Substitutions in a nanobody against the UPF0235 protein H0921_06575

The starting design was a nanobody modelled with all three CDR loops and part of its framework against the UPF0235 protein H0921_06575 from Gemmataceae. Every structure and binding effect described here was computed rather than measured. Residues are numbered sequentially along each chain.

Target sequence: MTTLTVHNHPEGVVVEIWVQPRAKQNAFLGIHDGKWRIALTAPAQQGRANAALMAFLAEWLHLRRSQIVLLRGQTHRHKTLLLRDVTENQLRQHLRSLFSEGE

Starting nanobody: QVQLQESGGGLVQAGGSLRLSCTASGRTDDIVAMGWFRQAPGKDREFVAAIWWFTGSTDNAGSVKGRFTISRDNAKNTVYLQMNSLKPEDTAVYYCAAYVPRPSRPFSLRPYWGQGTQVTVSS

A model of the two together, with the target as the first chain:
């Protein structure tokens, strides 16, 4: 099992994200240097990329928007997010499910 | 839209090694990950390993941990599976997969499959 890079937090897990804006389509691209690489079609403009990131994660991970808290990186591509009421094991299952034909 | 060609399967004795290759063609620009699954007779297809195309990060099933290594050559649109210390229970048809984000649900992936290559490990 390859490394899943998350950090435990009393309220859930913390993930480090590198956003690639103005992409051809939204996608999870894997993990590099401890950061989740996420491509977004949204422009780099502050607010729009953040909103797109939150929506992407909420849909992908089946979370309510209130569970996703931006801790750092409001105006930077490198963002630190808290995922409330989420465990590392749940994240491992979601990442693995991307490769399931039957999901 | 994406065509996959596997090669490298065959018959090998237990403890031996094989290297599988899979080359993607067609609309390959959208591929975000490639991987390998296997299916033994009478069993469900199971995940073996995957590699994220742009980052190079990998994920391996526990049953092959330490024995199989997935790698890629981006210039050739090719993924490899190096299989070492093969056991009879590794006998299966091995399928290459390429993953493309779905247009309407880009947070989920659509797999394209190869035809499969037989790997047989004798005692």
């Amino acid at each position: 099992m390859t490394t899943l890079t998350v950090h435990n937090h009393p309220e859930g897990v913390v993930v480090e994200i590198w956003v690639q804006p103005r992409a051809k389509q939204n996608a999870f691209l894997g993990i590099h240097d401890g950061k989740w690489r996420i491509a977004l079609t949204a422009p780099a403009q502050q607010g729009r990329a953040n909103a797109a990131l939150m929506a992407f994660l909420a849909e992908w991970l089946h979370l309510r928007r209130s569970q996703i808290v931006l801790l750092r990186g409001q105006t930077h591509r490198h963002k630190t997010l808290l995922l409330r009421d989420v465990t590392e094991n749940q994240l491992r299952q979601h990442l693995r499910s991307l490769f399931s034909e039957g999901e | 839209q994406v065509q996959l060609q596997e090669s490298g399967g065959g018959l090998v004795q237990a403890g031996g090694s094989l290297r599988l290759s899979c080359t993607a063609s067609g609309r390959t620009d959208d591929i975000v990950a490639m991987g390998w699954f296997r299916q033994a007779p009478g069993k469900d297809r199971e995940f073996v390993a995957a590699i994220w195309w742009f980052t190079g990060s990998t994920d391996n099933a526990g049953s092959v941990k330490g024995r199989f290594t997935i790698s890629r050559d981006n210039a050739k649109n090719t993924v490899y599976l190096q299989m070492n210390s093969l056991k009879p229970e590794d006998t299966a048809v091995y399928y290459c997969a390429a993953y493309v984000p779905r247009p309407s649900r880009p947070f989920s992936l659509r797999p394209y499959w190869g035809q499969g290559t037989q790997v047989t490990v004798s005692s």

The nanobody's Ala33, Phe37, Phe47, Ala50, Trp52 and Tyr99 surrounded the target's Phe99, a helix residue. CDR2 lay along the target strand from Phe28 to His32, while CDR3 reached the helix bearing Phe56, Glu59 and Trp60. Salt bridges joined the nanobody's Asp30 and Asp59 to the target's Lys24 and Arg96, respectively. Each step below altered the nanobody and was compared with the best design so far, and only improvements were carried forward.

The first step was Ala33Phe/Pro106Val. Ala33 in CDR1 had touched the target's Phe99, and Pro106 in CDR3 its Asn26. Predicted affinity fell sharply, and the complex could not be modelled reliably. Crowding by the new ring or a loosened CDR3 could be responsible.

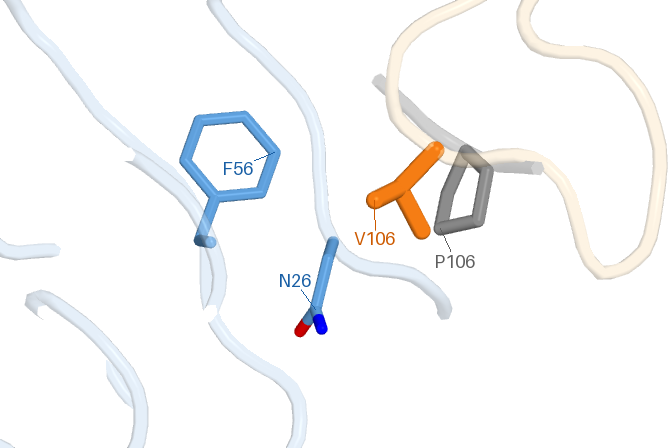
Pro106Val near the target's Asn26 and Phe56, with the old side chain gray, the new one orange and target residues blue. In every panel, a dashed line is a polar contact in that particular model; the description keeps to bonds found in a majority of the models.

Next came Ala50Gly/Ser108Arg. Ala50 in CDR2 had rested against the target's Phe99, while Ser108 in CDR3 grazed its Leu98. Predicted affinity rose, and both substitutions were kept. Gly50 only brushed Phe99, Arg108 found no lasting partner, and the nanobody's Tyr99 moved its hydrogen bond from the backbone of target Phe99 to that of Ser100. These contacts do not explain the gain.

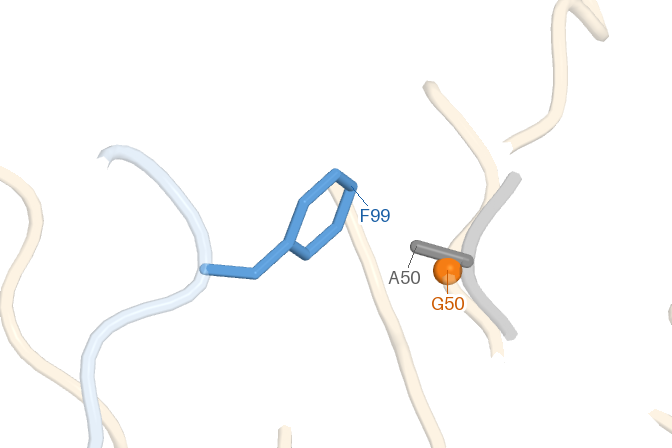
Ala50Gly beside the target's Phe99.

Ser57Gly changed a CDR2 residue that touched the target's Ile31 and hydrogen-bonded to its backbone. The variant was expected to be a much weaker binder. No dependable arrangement emerged, suggesting that the serine hydroxyl helps fasten CDR2 to the strand.

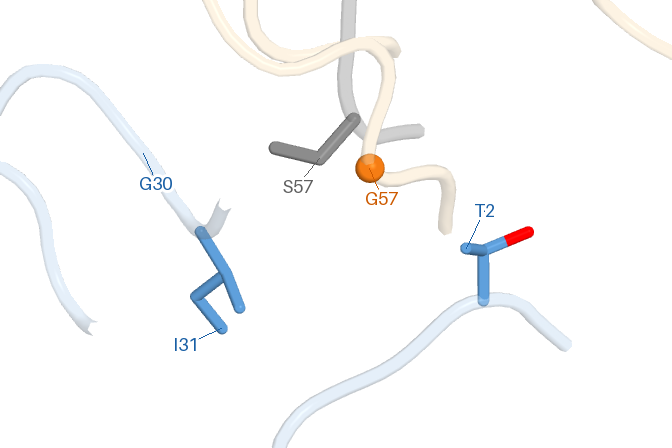
Ser57Gly with the target's Thr2, Gly30 and Ile31.

The fourth step combined Ala33Leu/Trp52Phe/Phe107Gly. Ala33 had met the target's Phe99, Trp52 in CDR2 had spanned its Phe28 to Gly30, Leu98 and Phe99, and Phe107 in CDR3 had covered its Phe56, Glu59 and Trp60. Predicted affinity fell. Leu33 added contact with Leu98, but Phe52 missed Phe99 and Gly107 hardly reached the helix. Lost packing is a possible cause, though no single substitution can be blamed.

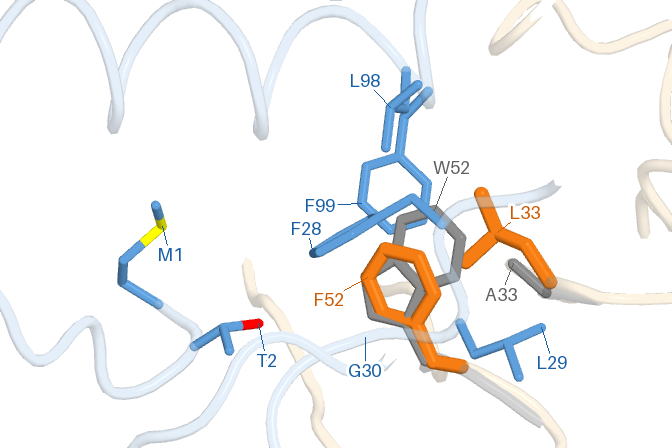
Trp52Phe and Ala33Leu among the target's Phe28, Leu29, Gly30, Leu98 and Phe99.

Arg102Ser shortened a CDR3 residue lying against the target's terminal Glu103. A weaker binder was predicted, even though Ser102 hydrogen-bonded to Glu103 and the nanobody's Arg110 formed a salt bridge with it. Polar bonds to an exposed chain end may be worth little, since water competes for them.

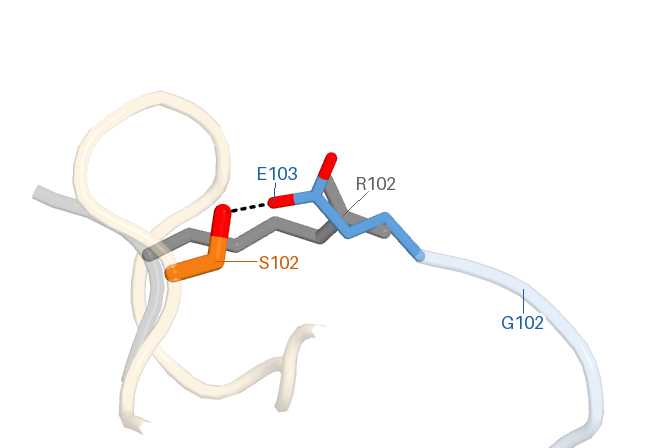
Arg102Ser near the target's Gly102 and Glu103.

Tyr99Phe removed the hydroxyl from a CDR3 residue that contacted the target's Phe99 and hydrogen-bonded to the backbone of its Ser100. Predicted affinity dropped steeply, and the nanobody's placement became uncertain. Because the ring remained, the hydroxyl's hydrogen bond was probably what mattered.

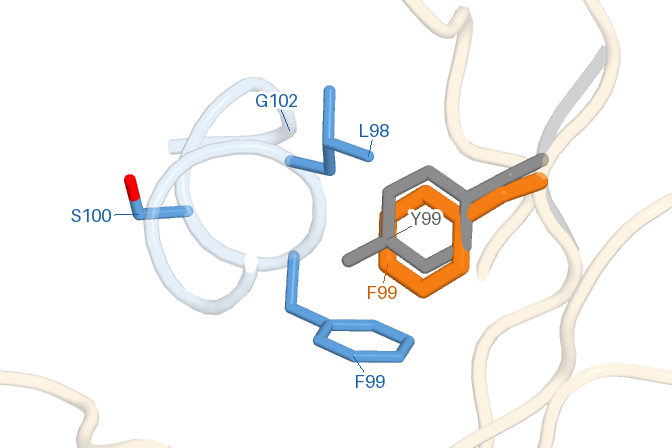
Tyr99Phe with the target's Leu98, Phe99 and Ser100.

The seventh step was Asp30Glu/Ser57Asp/Tyr99Ala. Asp30 in CDR1 had paired with the target's Lys24, while Ser57 and Tyr99 had bonded to the backbone of its Ile31 and Ser100. This design was expected to bind far more weakly and gave no trustworthy complex. It replaced two residues that had already proved sensitive, so it says little about Glu30.

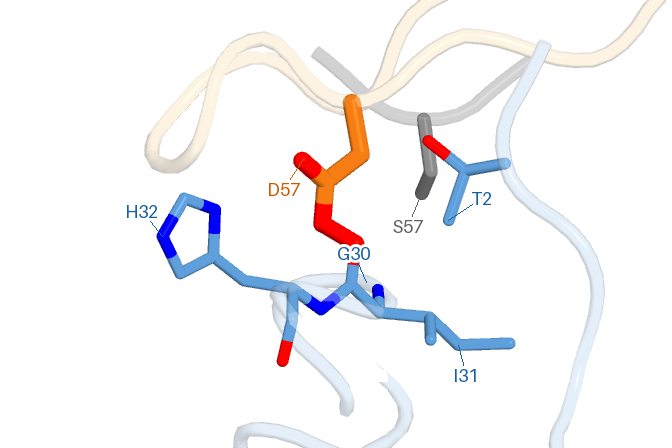
Ser57Asp near the target's Gly30, Ile31 and His32.

Asp59Glu lengthened a CDR2 residue that touched the target's Met1 and formed a salt bridge with its Arg96. Predicted affinity declined. Glu59 hydrogen-bonded to the target's Thr2 and touched its Phe99, but the salt bridge was gone. The extra methylene apparently put the same charge in a less useful place.

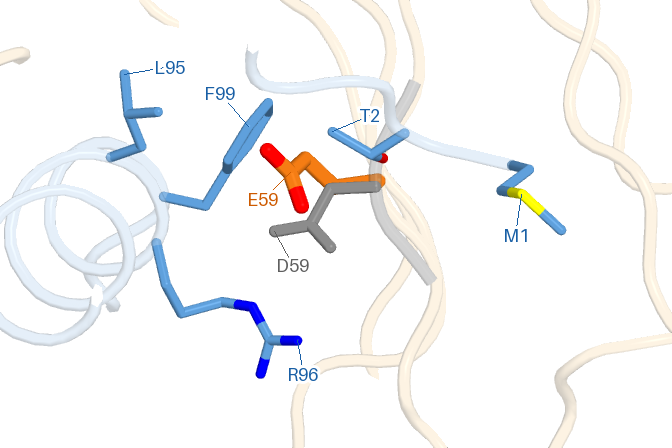
Asp59Glu with the target's Met1, Thr2, Arg96 and Phe99.

Trp52Phe was then tried alone, at the residue spanning the target's Phe28 to Gly30, Leu98 and Phe99. The result was expected to be a stronger binder and became the best design so far. Phe52 kept all those partners, and the nanobody's Pro106 gained contact with target Phe56. The smaller ring may have let the surfaces settle together, and the loss in the fourth step probably involved its companion substitutions.

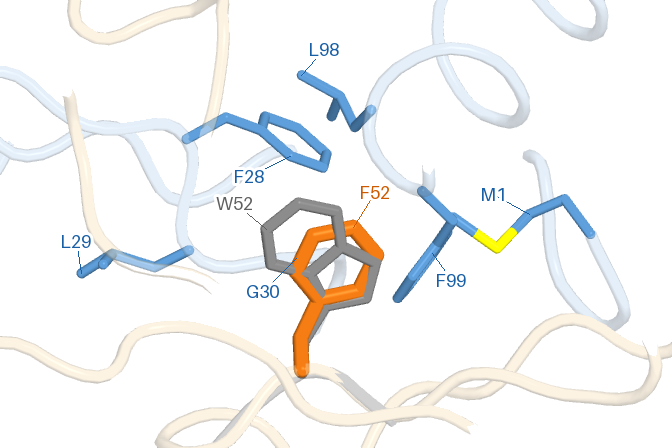
Trp52Phe among the target's Phe28, Leu29, Gly30, Leu98 and Phe99.

Phe54Ile altered a CDR2 residue that only skimmed the target's Leu29. Predicted affinity was essentially unchanged, so Phe54 stayed. Ile54 made no persistent contact, consistent with a position at the rim of the interface.

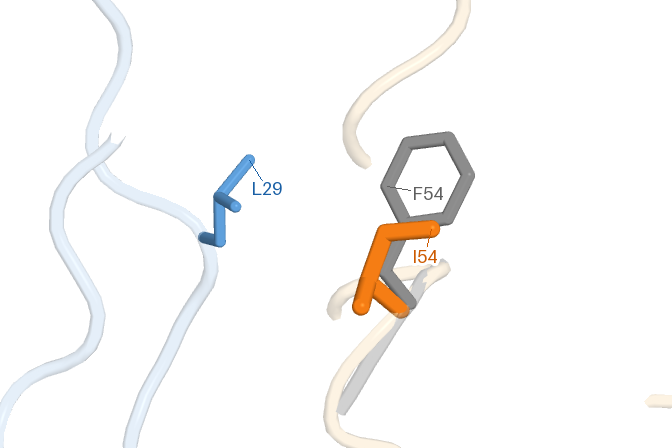
Phe54Ile near the target's Leu29.

The eleventh step, Gly50Ala/Phe52Trp/Phe107Gly, restored two starting residues and removed a CDR3 ring. Gly50 had brushed the target's Phe99, Phe52 had bridged strand and helix, and Phe107 had covered target Phe56, Glu59 and Trp60. Predicted affinity rose, and all three were carried forward. Ala50 regained its contact with Phe99, Trp52 held the same partners, and Gly107 formed a backbone hydrogen bond to Trp60. The nanobody's Ser57 and Thr58 now engaged target Thr3, with Thr58 pairing backbone to backbone. Losing the ring may have allowed a closer fit, but the credit belongs to the combination.

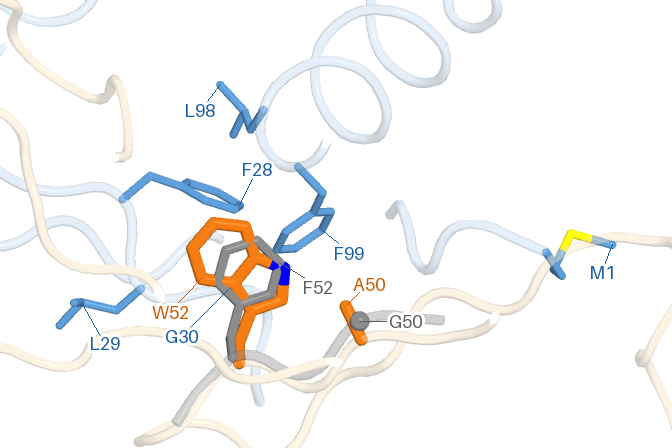
Phe52Trp and Gly50Ala with the target's Phe28, Leu29, Leu98 and Phe99.

Asp29Gly removed a CDR1 side chain in marginal contact with the target's Lys24. Predicted affinity held about level, and the substitution was not kept. Gly29 had no regular partner, which suggests that the aspartate had contributed little.

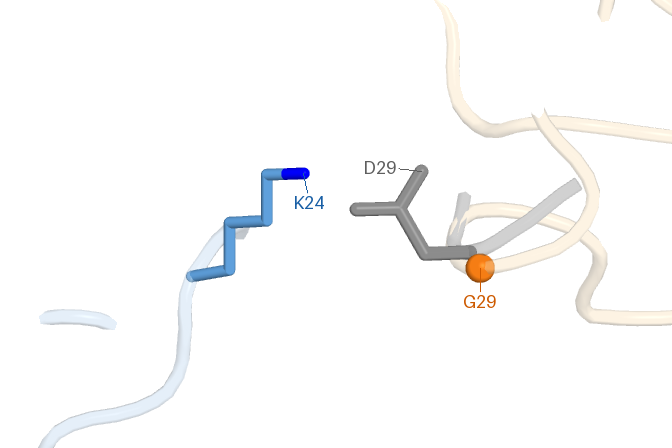
Asp29Gly near the target's Lys24.

In Ser57Arg/Pro111Val, the outgoing serine had touched the target's Thr3 and bonded to its Ile31 backbone, while Pro111 in CDR3 had met its Gly102. A far weaker binder was predicted, with no well-defined binding position. Arginine may be too long for the serine's site, although losing the proline could also have hurt.

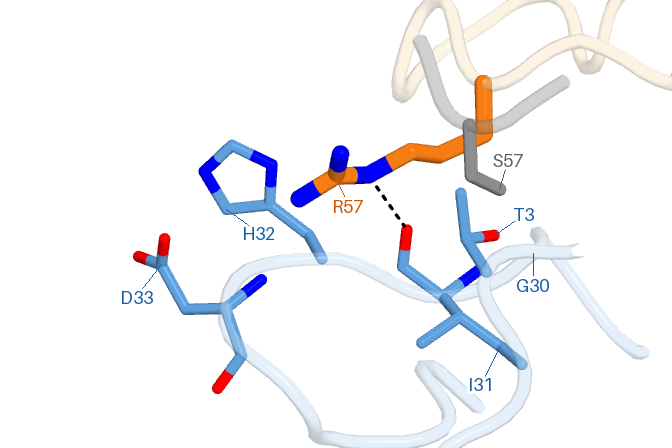
Ser57Arg with the target's Thr3, Ile31 and His32.

Asp30Glu/Asp59Glu lengthened two acidic residues. Asp30 had bonded to the target's Lys24 and Gln25, and Asp59 to its Thr2 and Arg96. Predicted affinity went down. Glu30 merely grazed Gln25, Glu59 held only Thr2, and both salt bridges disappeared. As in the eighth step, side-chain length seemed to matter along with charge.

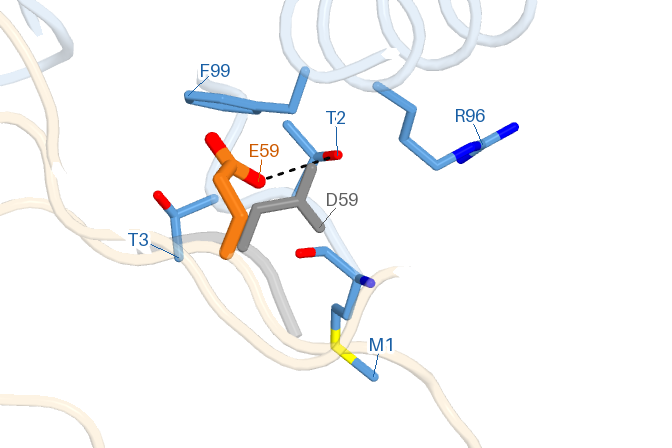
Asp59Glu near the target's Thr2, Thr3 and Arg96.

Tyr99Leu replaced the tyrosine that lay against the target's Phe99 and, in this design, hydrogen-bonded to that residue's backbone. Predicted affinity fell a long way. Leu99 touched target Leu98 and Phe99 but could not make the bond, and the nanobody's Ala33 and Phe47 lost contact with Phe99. As with phenylalanine, hydrophobic contact seemed unable to stand in for the hydroxyl.

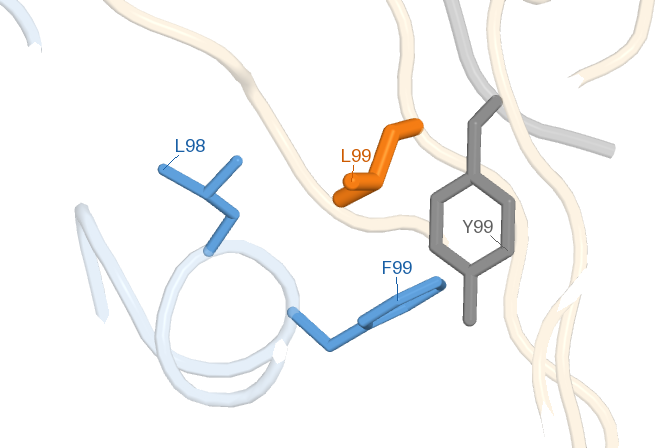
Tyr99Leu beside the target's Leu98 and Phe99.

Ser57Thr/Thr58Glu changed neighbouring CDR2 residues. Ser57 had contacted the target's Thr3 and Ile31, and Thr58 had paired with Thr3 through its backbone. The variant was expected to bind more weakly. Thr57 preserved the hydrogen bond to Ile31 but not the packing, and Glu58 only skirted target Met1 and Thr2. A looser hold on the target's N-terminus is a likely reason.

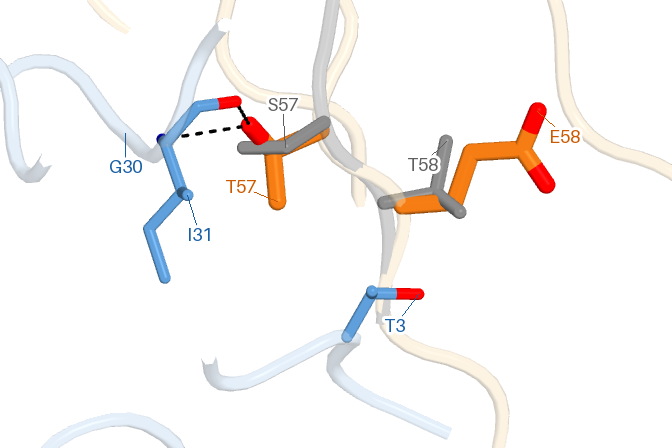
Ser57Thr and Thr58Glu with the target's Thr3, Gly30 and Ile31.

Thr58Ser/Pro101Gly/Pro106Ile followed. Thr58 had paired with the target's Thr3, while in CDR3 Pro101 had touched its Gln25, and Pro106 its Phe56 and Glu59. Predicted affinity was much lower. Ser58 paired with target Met1 and Thr2 instead, Gly101 scarcely met Gln25, and Ile106 kept the proline's partners. The shifted pairing, or greater flexibility after the loss of two prolines, could account for this.

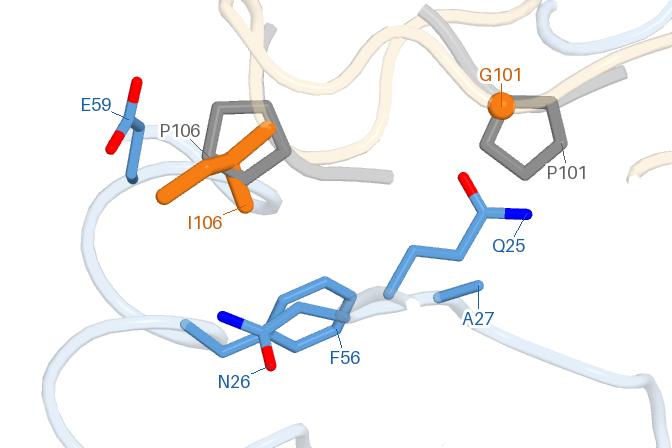
Pro106Ile and Pro101Gly near the target's Gln25, Asn26, Phe56 and Glu59.

The eighteenth step was Val32Ser/Gly107Phe. Val32 in CDR1 had rested on the target's Leu29, and Gly107 had hydrogen-bonded to its Trp60. A much weaker binder was predicted. Ser32 left Leu29 and just grazed target Ala27. Phe107 covered the helix again, but the bond to Trp60 and the CDR2 contacts with Thr3 were lost. Either the missing hydrophobic contact or the returning bulk could have been responsible.

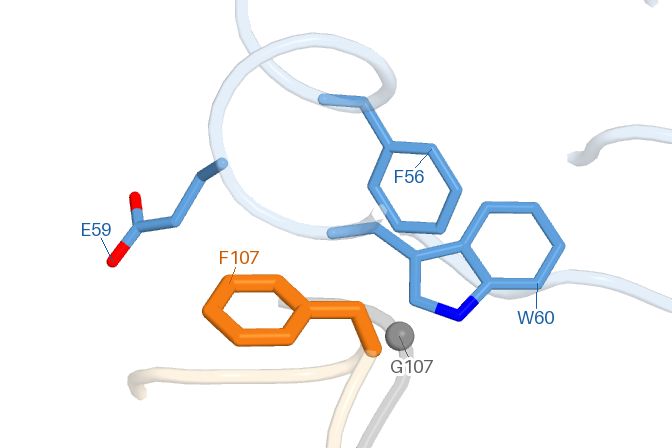
Gly107Phe with the target's Phe56, Glu59 and Trp60.

The best design overall came from the eleventh step. It differed from the start only by Phe107Gly/Ser108Arg, with Arg108 now resting against the target's Leu98. Its interface was modelled with confidence, and it was expected to be a far stronger binder than the starting design.

Final nanobody: QVQLQESGGGLVQAGGSLRLSCTASGRTDDIVAMGWFRQAPGKDREFVAAIWWFTGSTDNAGSVKGRFTISRDNAKNTVYLQMNSLKPEDTAVYYCAAYVPRPSRPGRLRPYWGQGTQVTVSS

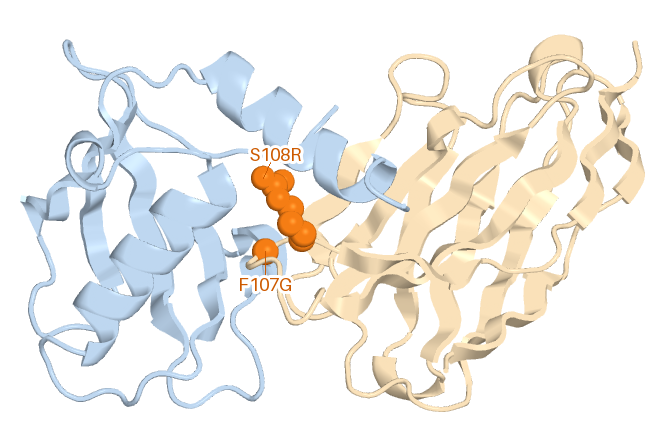
The final complex, with the target pale blue, the nanobody pale orange and side chains that differ from the start as orange spheres.

For this target, the predictions favor a hydrophobic pocket around its Phe99, with an aromatic ring at nanobody position 52 reaching across to the strand. Both tryptophan and phenylalanine served there, and both alanine and glycine at position 50. The clearest preferences were for nanobody residues that meet the target's backbone or charges precisely: Tyr99 with its hydroxyl, a small Ser57 beside Ile31, and a short Asp59 facing Arg96.

Evidence from combined substitutions, which is less certain, favors keeping the nanobody's Asp30 for target Lys24, Val32 for Leu29, a small Ala33, Thr58 paired with Thr3, the CDR3 prolines, and Gly107 against Trp60. Nanobody positions 29 and 54 appeared tolerant. The predictions argue against removing the hydroxyls at 57 and 99, lengthening the salt-bridging aspartates, or trading Arg102 for serine, and a new contact was not in itself a sign of a better design.